Q: One residue stands out in the patch this binder covers on nucleoredoxin-like 2, a thioredoxin-family protein: a lone acid among greasy and basic neighbours. Here are the two chains.
Target: MVDVLAGRRLMTREGASVEAEAALQNKVVALYFAAAGCALSRDFTPLLCDFYAALRPAPFEVVFVSADCSAQEMRDFMREQHGAWLALPFHDPCRHELKQRYNVTTTPKLVIVKQNGEVITHKGRKQIRERGLACFQSWVQAADIFQNFSG
Starting binder, 84 residues: SSMSRRIRQFLEPPERIFRVRQKIRKASEPEDALSFLAELIRIVRRMKEKAEDEELKEFAEELEREFERLYRRVERERRRRERQ

In silico complex, binder last:
């Protein structure tokens, strides 16, 4: 389980609450730092949607970490453009803790992490653009989770 | 390794879907988008036919419904443009 999310709850695009530990267990986790007001975030989000949808049966999850100015902007962004992934609630201070932990200074940023919170890559956006789904194979090997999957 | 082989087998149809979806987003004409959607429908029908487990079959069925719905929507838009 990603250690900085231990004991927290995440929300679905529809607003339902789920426990982070249960939702992220045994998955490659992508932390998606983005904001509706950022044109580059709006440009990248559809590509991430296609990537996520193509990987739905795979052990892959996205957690949106909003840099929006208000909860309403965050909800509108999720409703209008996001895939069926998860998000930290707008008022959870973990939004700021994750930004500091992973040294995120600009948006969009897609940081791929292991279950223990270690970074697999800070360059998930670039890798998706350049390699498509092949980059997931690399992430899965680095995360060492397919030993359980191949069983 | 067998793990690497299973990852490749698992990812091969999704990779094709991902690439064709990107072509659809870049298509400027409804006719091109319809052609790419027809290709997506063929891919997912083959996935459904070859699915070895229920989870993959359900995934393929959901994608099939989605792509057929999108196909009909783009076809309606094409018809509206022809009337203008």
């Amino acid at each position: 389980m990603v250690d900085v999310l231990a004991g927290r709850r995440l929300m679905t695009r529809e607003g339902a609450s789920v426990e982070a530990e249960a939702a992220l267990q045994n998955k490659v986790v992508a932390l998606y730092f983005a904001a509706a007001g950022c044109a580059l975030s709006r440009d990248f989000t559809p590509l991430l949607c296609d990537f996520y949808a193509a990987l739905r049966p795979a052990p892959f999850e996205v957690v949106f970490v909003s840099a929006d100015c208000s909860a309403q902007e965050m909800r509108d962004f999720m409703r209008e453009q996001h895939g069926a992934w998860l998000a930290l609630p707008f008022h959870d201070p973990c939004r700021h803790e994750l930004k500091q932990r992973y040294n995120v200074t600009t948006t969009p940023k897609l940081v791929i992490v292991k279950q223990n919170g270690e970074v697999i890559t800070h360059k998930g956006r670039k890798q998706i653009r350049e390699r498509g789904l092949a980059c997931f194979q690399s992430w899965v090997q680095a995360a060492d989770i397919f030993q359980n999957f191949s069983g | 390794s067998s793990m690497s082989r299973r990852i490749r087998q698992f990812l091969e149809p999704p990779e094709r879907i991902f690439r064709v979806r990107q072509k659809i987003r870049k298509a400027s004409e409804p006719e091109d988008a319809l052609s790419f959607l027809a290709e997506l429908i063929r891919i997912v029908r083959r996935m459904k036919e070859k699915a070895e487990d229920e989870e993959l079959k359900e995934f393929a069925e959901e994608l099939e419904r989605e792509f057929e719905r999108l196909y009909r929507r783009v076809e309606r838009e094409r018809r509206r443009r022809e009337r203008q």
Which residue is it, and how does the binder meet it?

A: It is the target's Asp50. The binder's Arg21 and Arg25, both on its first helix, form salt bridges with it. Around it the same helix lays Phe18 against the target's Leu47, Phe51, Gly132 and Leu133, while Glu15 hydrogen-bonds to the backbone of Leu133. Farther along, Phe10 reaches Pro57 and Ala58, and Leu11 reaches Phe136 and Gln137. The binder's third helix adds Phe59, against Arg56 and Pro57, and Glu62, paired with Arg56. All the poses and binding outcomes discussed here come from a structure prediction model, not from experiments.

Q: Take Q22L/L56Q first. The binder's Gln22 lies against Leu47 of the target, and Leu56, on the third helix, only grazes Pro57. Imagine a mutant that differs from the template by these two edits. How would its affinity compare?

A: Lower than the template's, by prediction. The model does not settle on a reliable pose, so no new contacts can be read. Leu56 gives up a greasy side chain beside a proline, which may contribute, but the two edits are not separated. The template stays as it was.

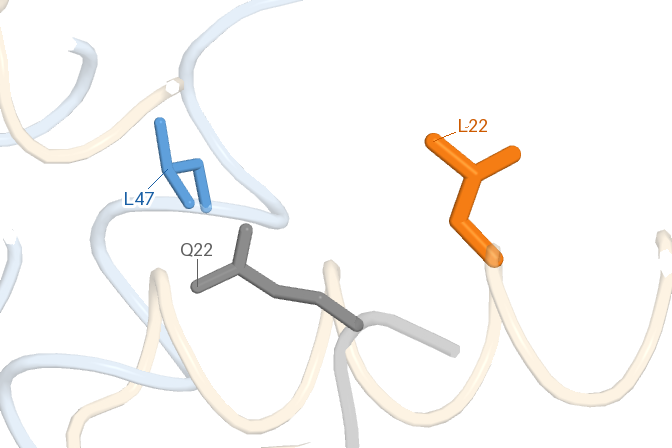
Q22L laid onto the template's pose, with the old side chain in gray, the new one in orange and the target's Leu47 in blue. Each close-up shows one of several predicted models, with close polar atoms joined by dashes; the description keeps to bonds found in a majority of the models.

Q: Next is F18Y. Phe18 sits in the middle of the first helix's contact face, touching Leu47, Asp50, Phe51, Gly132 and Leu133. Is adding a hydroxyl there likely to be harmful to binding?

A: Yes, likely harmful in the model's view. The mutant's placement on the target becomes uncertain, so Tyr18 has no dependable contacts to report. A plausible reason is that the extra polar group suits these largely greasy neighbours poorly. Phe18 stays.

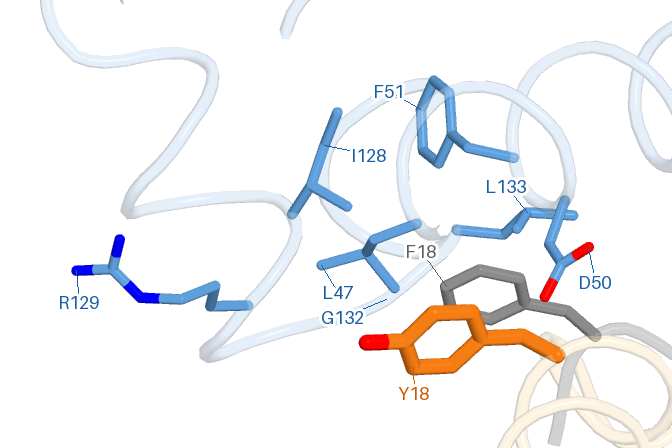
F18Y laid onto the template's pose, near the target's Leu47, Asp50, Phe51 and Leu133.

Q: What about M3W/F59Q? Met3, near the start of the binder, touches Phe146 of the target; Phe59 covers Arg56 and Pro57. Would this mutant be a stronger or a weaker candidate?

A: Weaker, it seems from the prediction. Again the model cannot place the complex with confidence. Glutamine is polar where phenylalanine was greasy and aromatic, which may hurt beside Pro57, though the tryptophan could equally be at fault. Neither edit is kept.

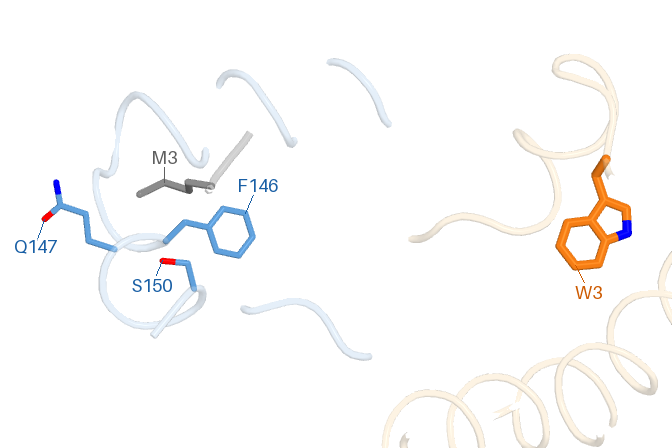
M3W laid onto the template's pose, near the target's Phe146, Gln147 and Ser150.

Q: Now R65E alone. Arg65 is on the third helix and has no steady contact with the target. How does reversing its charge alter the way the binder recognises the target?

A: Recognition improves greatly, according to the prediction. Glu65 does not touch the target either. The one listed change is elsewhere: the binder's Ile7 now meets Phe149 instead of Phe146. That small swap does not explain so large a gain, and the cause stays open. R65E joins the template.

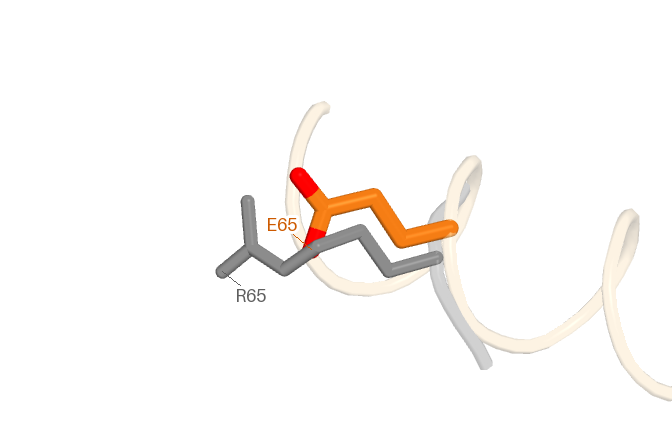
R65E on the binder's third helix, with no target residue close enough to be drawn.

Q: On that new template, consider S4L. Ser4 hydrogen-bonds to Gln137 through its own backbone and also to Gln141. Is the interaction likely to be reinforced by a leucine?

A: No, it is likely undermined, and the predicted loss is large. The model gives no trustworthy arrangement for Leu4. Leucine's side chain cannot hydrogen-bond, so the link to Gln141 is a likely casualty. Ser4 remains in the template.

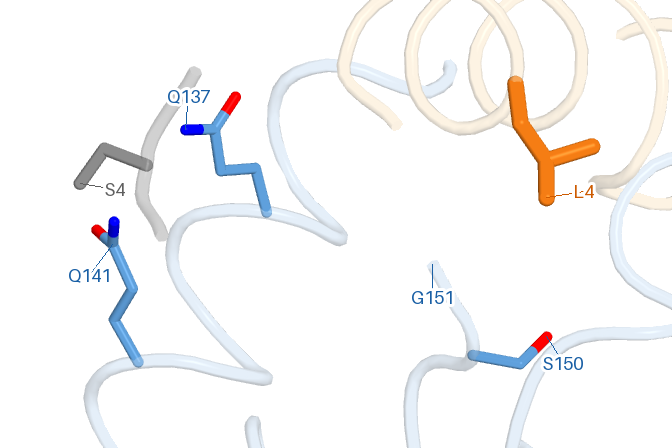
S4L laid onto the template's pose, near the target's Gln137, Gln141, Ser150 and Gly151.

Q: E15N/R25K touches two polar anchors. Glu15 hydrogen-bonds to the backbone of Leu133 and lies against that residue; Arg25 touches Pro46 and Asp50 and forms a salt bridge with Asp50. How would this mutant's affinity compare with the template's?

A: Much lower, as predicted. The pose is no longer dependable, so the fate of either anchor is unknown. Asparagine is shorter than glutamate and uncharged, while lysine at least keeps the positive charge of arginine. That makes E15N a reasonable suspect, but the pair does not prove it. Both edits are dropped.

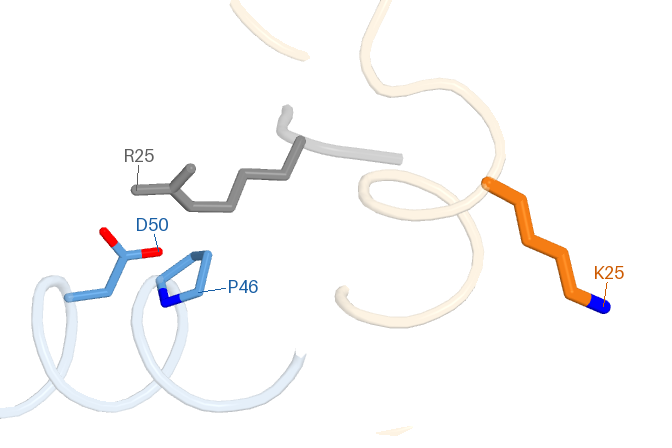
R25K laid onto the template's pose, near the target's Pro46 and Asp50.

Q: F59Y comes alone. In the current template Phe59 touches Ala54, Arg56 and Pro57. Is this edit likely to be harmful?

A: Yes, and severely so by the model's estimate. The mutant has no well-defined placement from which to read Tyr59's contacts. The ring is kept and only a hydroxyl is added, so the likely objection is to a polar group near Ala54 and Pro57. The template keeps Phe59.

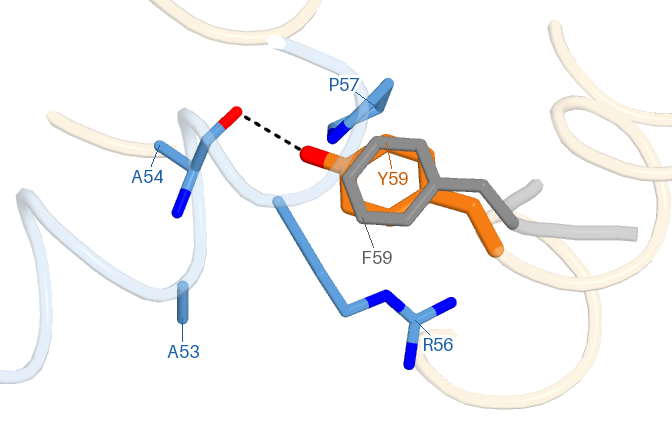
F59Y near the target's Ala53, Ala54, Arg56 and Pro57.

Q: S4Q/E15P returns to two familiar positions. Ser4 still has its hydrogen bonds to Gln137 and Gln141, and Glu15 still holds the backbone of Leu133. Would the mutant be a stronger or a weaker candidate?

A: Far weaker, it seems from the prediction, with no pose the model stands behind. Proline has no side chain able to hydrogen-bond, so it cannot replace Glu15's link to Leu133. That is a likely part of the loss, but S4Q is not tested separately. The template is unchanged.

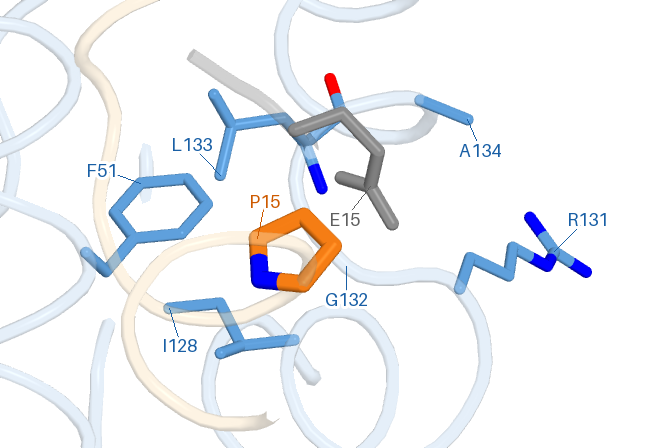
E15P laid onto the template's pose, near the target's Phe51, Arg131, Gly132 and Leu133.

Q: F59R puts a long, charged side chain where Phe59 meets Ala54, Arg56 and Pro57. How does it alter recognition of the target?

A: Recognition worsens sharply in the prediction, and the binding mode becomes unclear. Arginine brings a positive charge close to the target's own Arg56, so repulsion is a likely contributor. Since this edit is alone, the loss belongs to it. Phe59 stays.

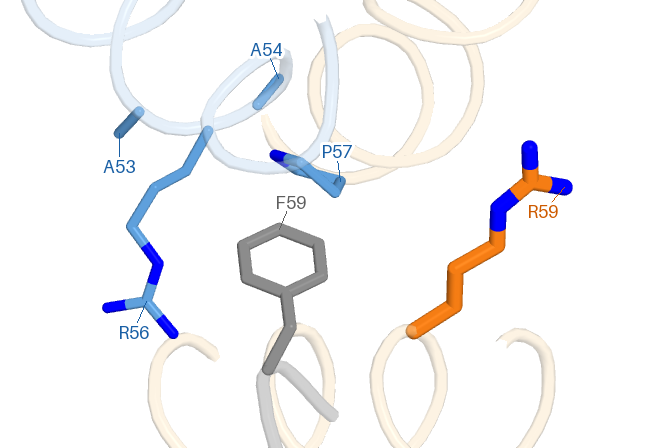
F59R laid onto the template's pose, near the target's Ala53, Ala54, Arg56 and Pro57.

Q: With R25Y, the residue that bridges to Asp50 and touches Pro46 becomes aromatic. Is the interaction likely to be reinforced?

A: No, it is likely undermined, by a wide predicted margin. The model offers no firm pose for Tyr25. Tyrosine carries no positive charge, so it cannot form the salt bridge with Asp50, and that probably matters. Arg25 is retained.

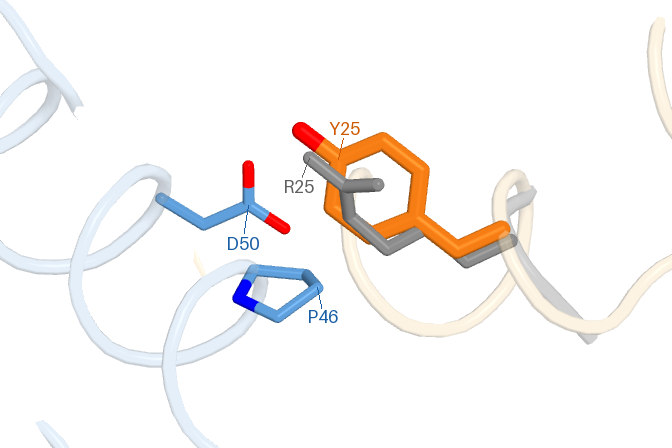
R25Y laid onto the template's pose, near the target's Pro46 and Asp50.

Q: P14L/E54P moves a proline out of one helix and into another. Pro14 lies against Ala54 of the target; Glu54, on the third helix, has no steady contact. How would the affinity of this mutant compare?

A: Higher than the template's, by prediction. Leu14 only brushes Ala54 and Leu133, and Pro54 still touches nothing. The whole pose shifts: Ile7 gains Pro57 and Ala58, while Met3 loses Phe146 and Ser4 loses its hydrogen bonds to Gln137 and Gln141. These contacts do not clearly explain the gain, nor show which edit brings it. Both are carried forward.

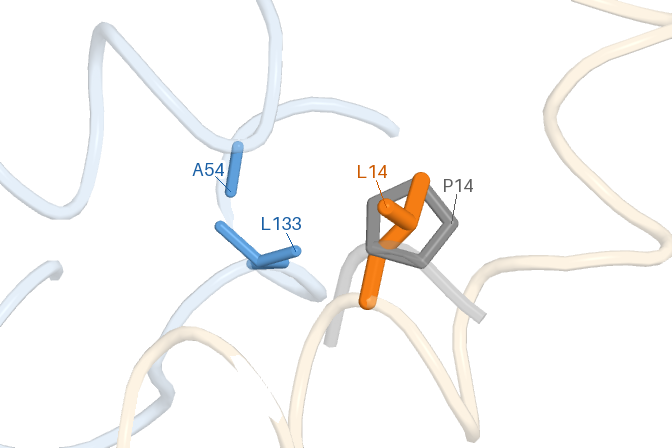
P14L near the target's Ala54 and Leu133.

Q: In this shifted pose, R8P/R25K is next. Arg8 lightly touches Gln137, and Arg25 still lies against Pro46 and bridges to Asp50. Is the pair likely to be harmful?

A: Yes, very harmful in the prediction, although this time the contacts can be read. Lys25 keeps the salt bridge and hydrogen-bonds to the backbone of Pro46. Pro8 still lightly touches Gln137, and Leu11 gains Leu133. The contacts therefore do not account for the loss. Proline is a poor fit inside most helices, so R8P may be the trouble. The template stands.

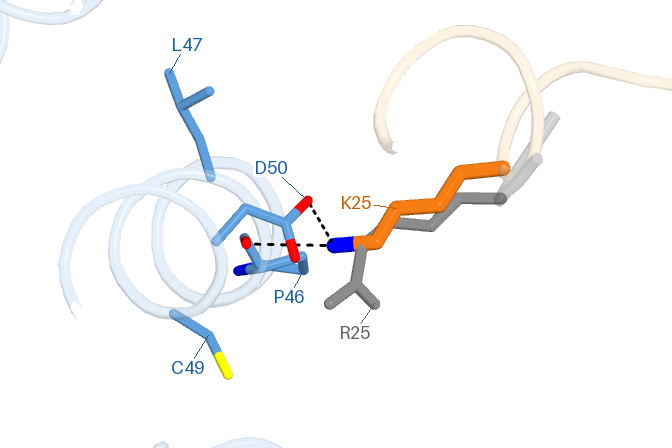
R25K near the target's Pro46, Leu47, Cys49 and Asp50.

Q: F18T/R19M alters two neighbours. Phe18 touches Leu47, Asp50, Phe51 and Gly132; Arg19 makes only light contact with Ile128, Arg129, Arg131 and Gly132. Stronger or weaker?

A: Much weaker, it seems from the modelling, which finds no settled position for the mutant. Threonine is much smaller than phenylalanine and has no ring, so it probably covers Leu47 and Phe51 less well. R19M may add to the loss. Neither edit enters the template.

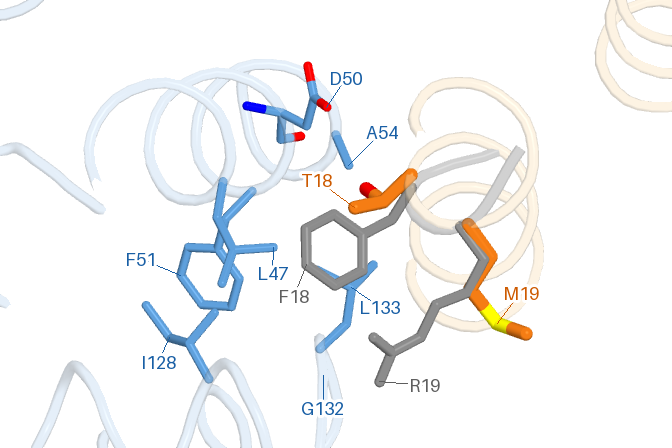
F18T/R19M laid onto the template's pose, near the target's Leu47, Asp50, Phe51, Ile128 and Leu133.

Q: S4L comes up again, now with R5E. In the present template Ser4 just grazes Pro59 and Val140, and Arg5 has no steady contact. How does the pair alter recognition?

A: Recognition is predicted to be roughly unchanged. Leu4 now rests against Phe136 and Val140, while Glu5 touches nothing. Serine no longer has hydrogen bonds to lose here, which may be why leucine is tolerated in this pose but not in the earlier one. With no clear gain, the template is kept.

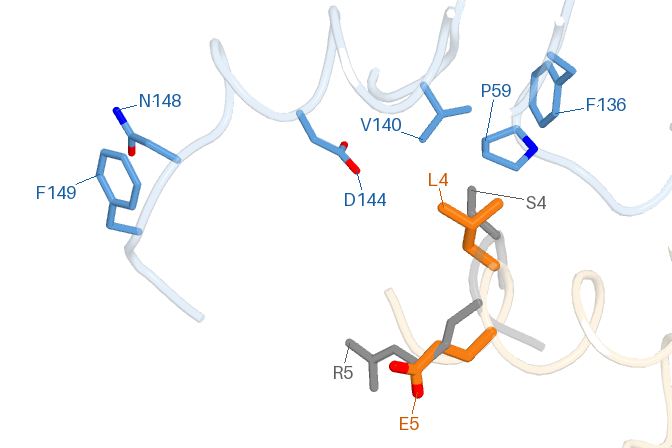
S4L/R5E near the target's Pro59, Phe136, Val140 and Phe149.

Q: S1A/L11N follows. Ser1, in the loop before the first helix, touches Phe146, and Leu11 lies against Gln137. Is the interaction likely to be reinforced?

A: No, it is likely undermined, in the model's estimate. Ala1 loses Phe146, Asn11 has only a faint contact with Gln137, and Ile7 loses Ala58. Ser4 gains Val140, which evidently does not compensate. The thinner contact is a likely reason, shared between the edits. Ser1 and Leu11 stay.

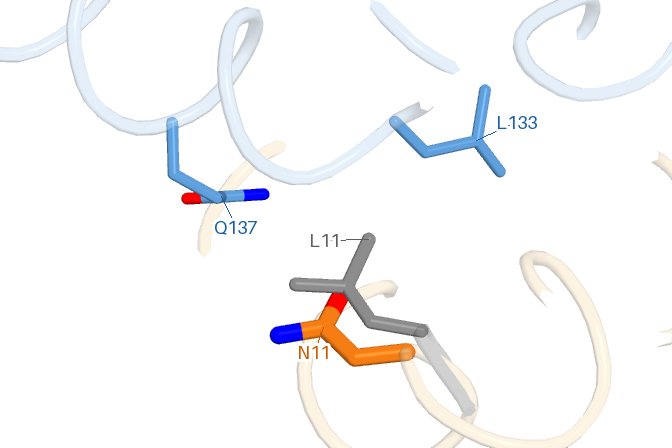
L11N near the target's Leu133 and Gln137.

Q: R21K/L56I makes two conservative swaps. Arg21 lies against Asp50, without a salt bridge in this template, and Leu56 touches Pro57. How would the affinity compare?

A: Lower, as predicted. Yet Lys21 keeps its contact with Asp50 and even gains a salt bridge, and Ile56 still touches Pro57. The contacts give no reason for the loss, and the edits are not separated. The template keeps Arg21 and Leu56.

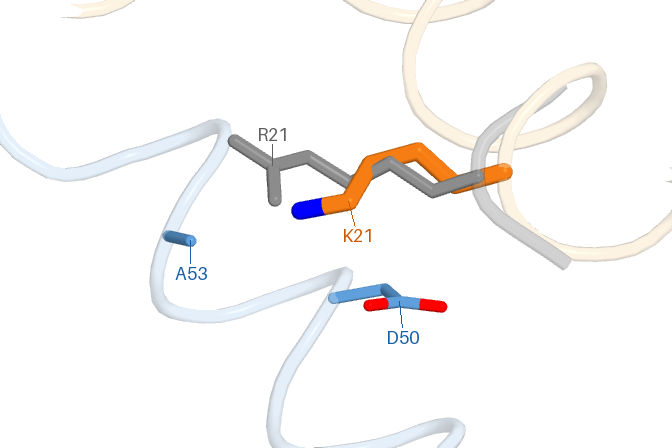
R21K near the target's Asp50 and Ala53.

Q: With R5W/E62Q, an arginine that touches nothing steadily becomes tryptophan, and Glu62 loses the charge that pairs it with Arg56. Is this likely to be harmful?

A: No, likely neutral by prediction. Trp5 gains Ala58, Phe136 and Gln137, while Gln62 replaces the salt bridge to Arg56 with a hydrogen bond. The new aromatic contact may offset the lost charge pairing, though the pair cannot prove it. Neither edit is adopted.

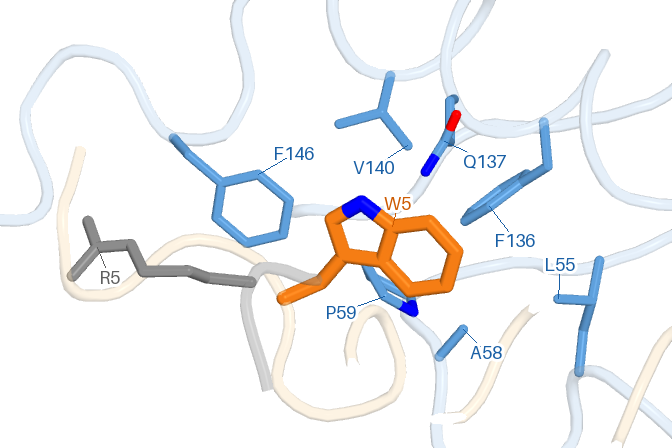
R5W near the target's Ala58, Phe136, Gln137 and Val140.

Q: I7L/R8M changes two neighbours on the first helix. Ile7 touches Pro57 and Ala58, and Arg8 only skims Gln137. Would this be a stronger or a weaker candidate?

A: Stronger, it seems from the prediction. Leu7 keeps Pro57 and Ala58 and adds Leu55, Met8 rests firmly against Gln137, and Leu11 trades Gln137 for Leu133. Fuller greasy contact is a likely reason, with credit shared by the two edits. Both join the template.

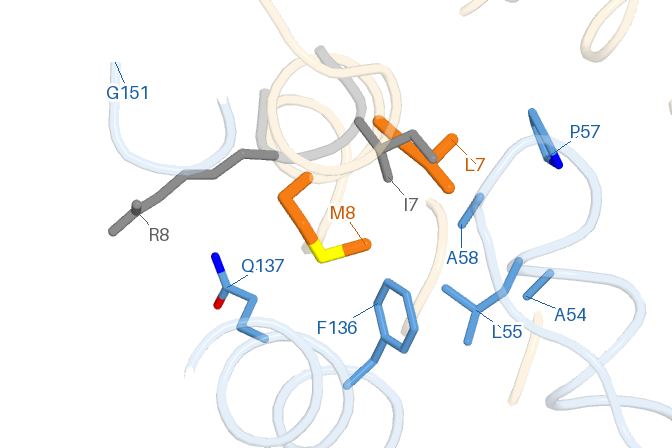
I7L/R8M near the target's Leu55, Pro57, Ala58 and Gln137.

Q: Which design is the overall best, then?

A: This last one, which carries R65E, P14L, E54P, I7L and R8M. It is predicted to be far better than the start, with a confidently modelled interface.
Final binder: SSMSRRLMQFLEPLERIFRVRQKIRKASEPEDALSFLAELIRIVRRMKEKAEDPELKEFAEELEEEFERLYRRVERERRRRERQ

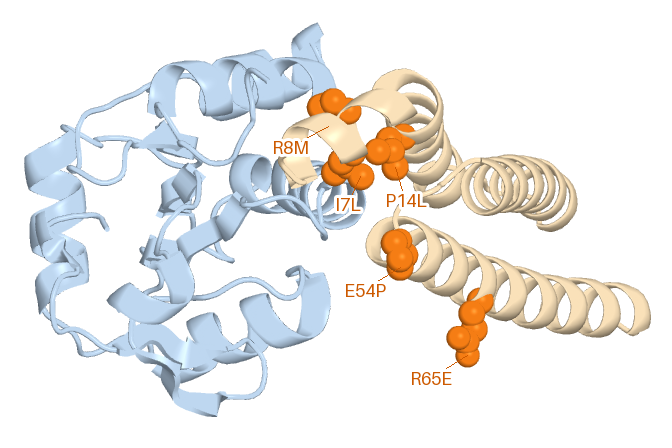
The whole final complex, with the target in pale blue, the binder in pale orange and the side chains that differ from the start as orange spheres.

Q: What does this target want from a binder?

A: The predictions favor a greasy first helix with a few well-placed charges, backed by an aromatic residue on the third. Position 18 wants phenylalanine against Leu47 and Phe51: tyrosine alone is worse, and threonine fares badly in company. Position 59 wants phenylalanine over Ala54, Arg56 and Pro57: tyrosine and arginine each fail alone, and glutamine does worse in a pair.

Near Asp50, position 25 favors arginine. Tyrosine fails alone; lysine fails in two pairs, so its own effect is unsettled. Glu15 looks worth keeping for the backbone of Leu133, although both of its replacements were tested alongside other edits. With the same caution, Arg21, Gln22, Leu11 and Leu56 are best left alone.

Leucine at 7 and methionine at 8 are favored together, against Leu55, Pro57, Ala58 and Gln137. Position 62 seems to accept glutamate or glutamine opposite Arg56, at least when tryptophan is at 5. Position 4 depends on the pose.

Avoid polar additions to the two key phenylalanines, and loss of positive charge at 25. Be wary of proline at 8 or 15, though position 54 accepts one in the best design. Finally, look beyond the contacts: glutamate at 65 touches nothing, yet alone it brings a large predicted gain.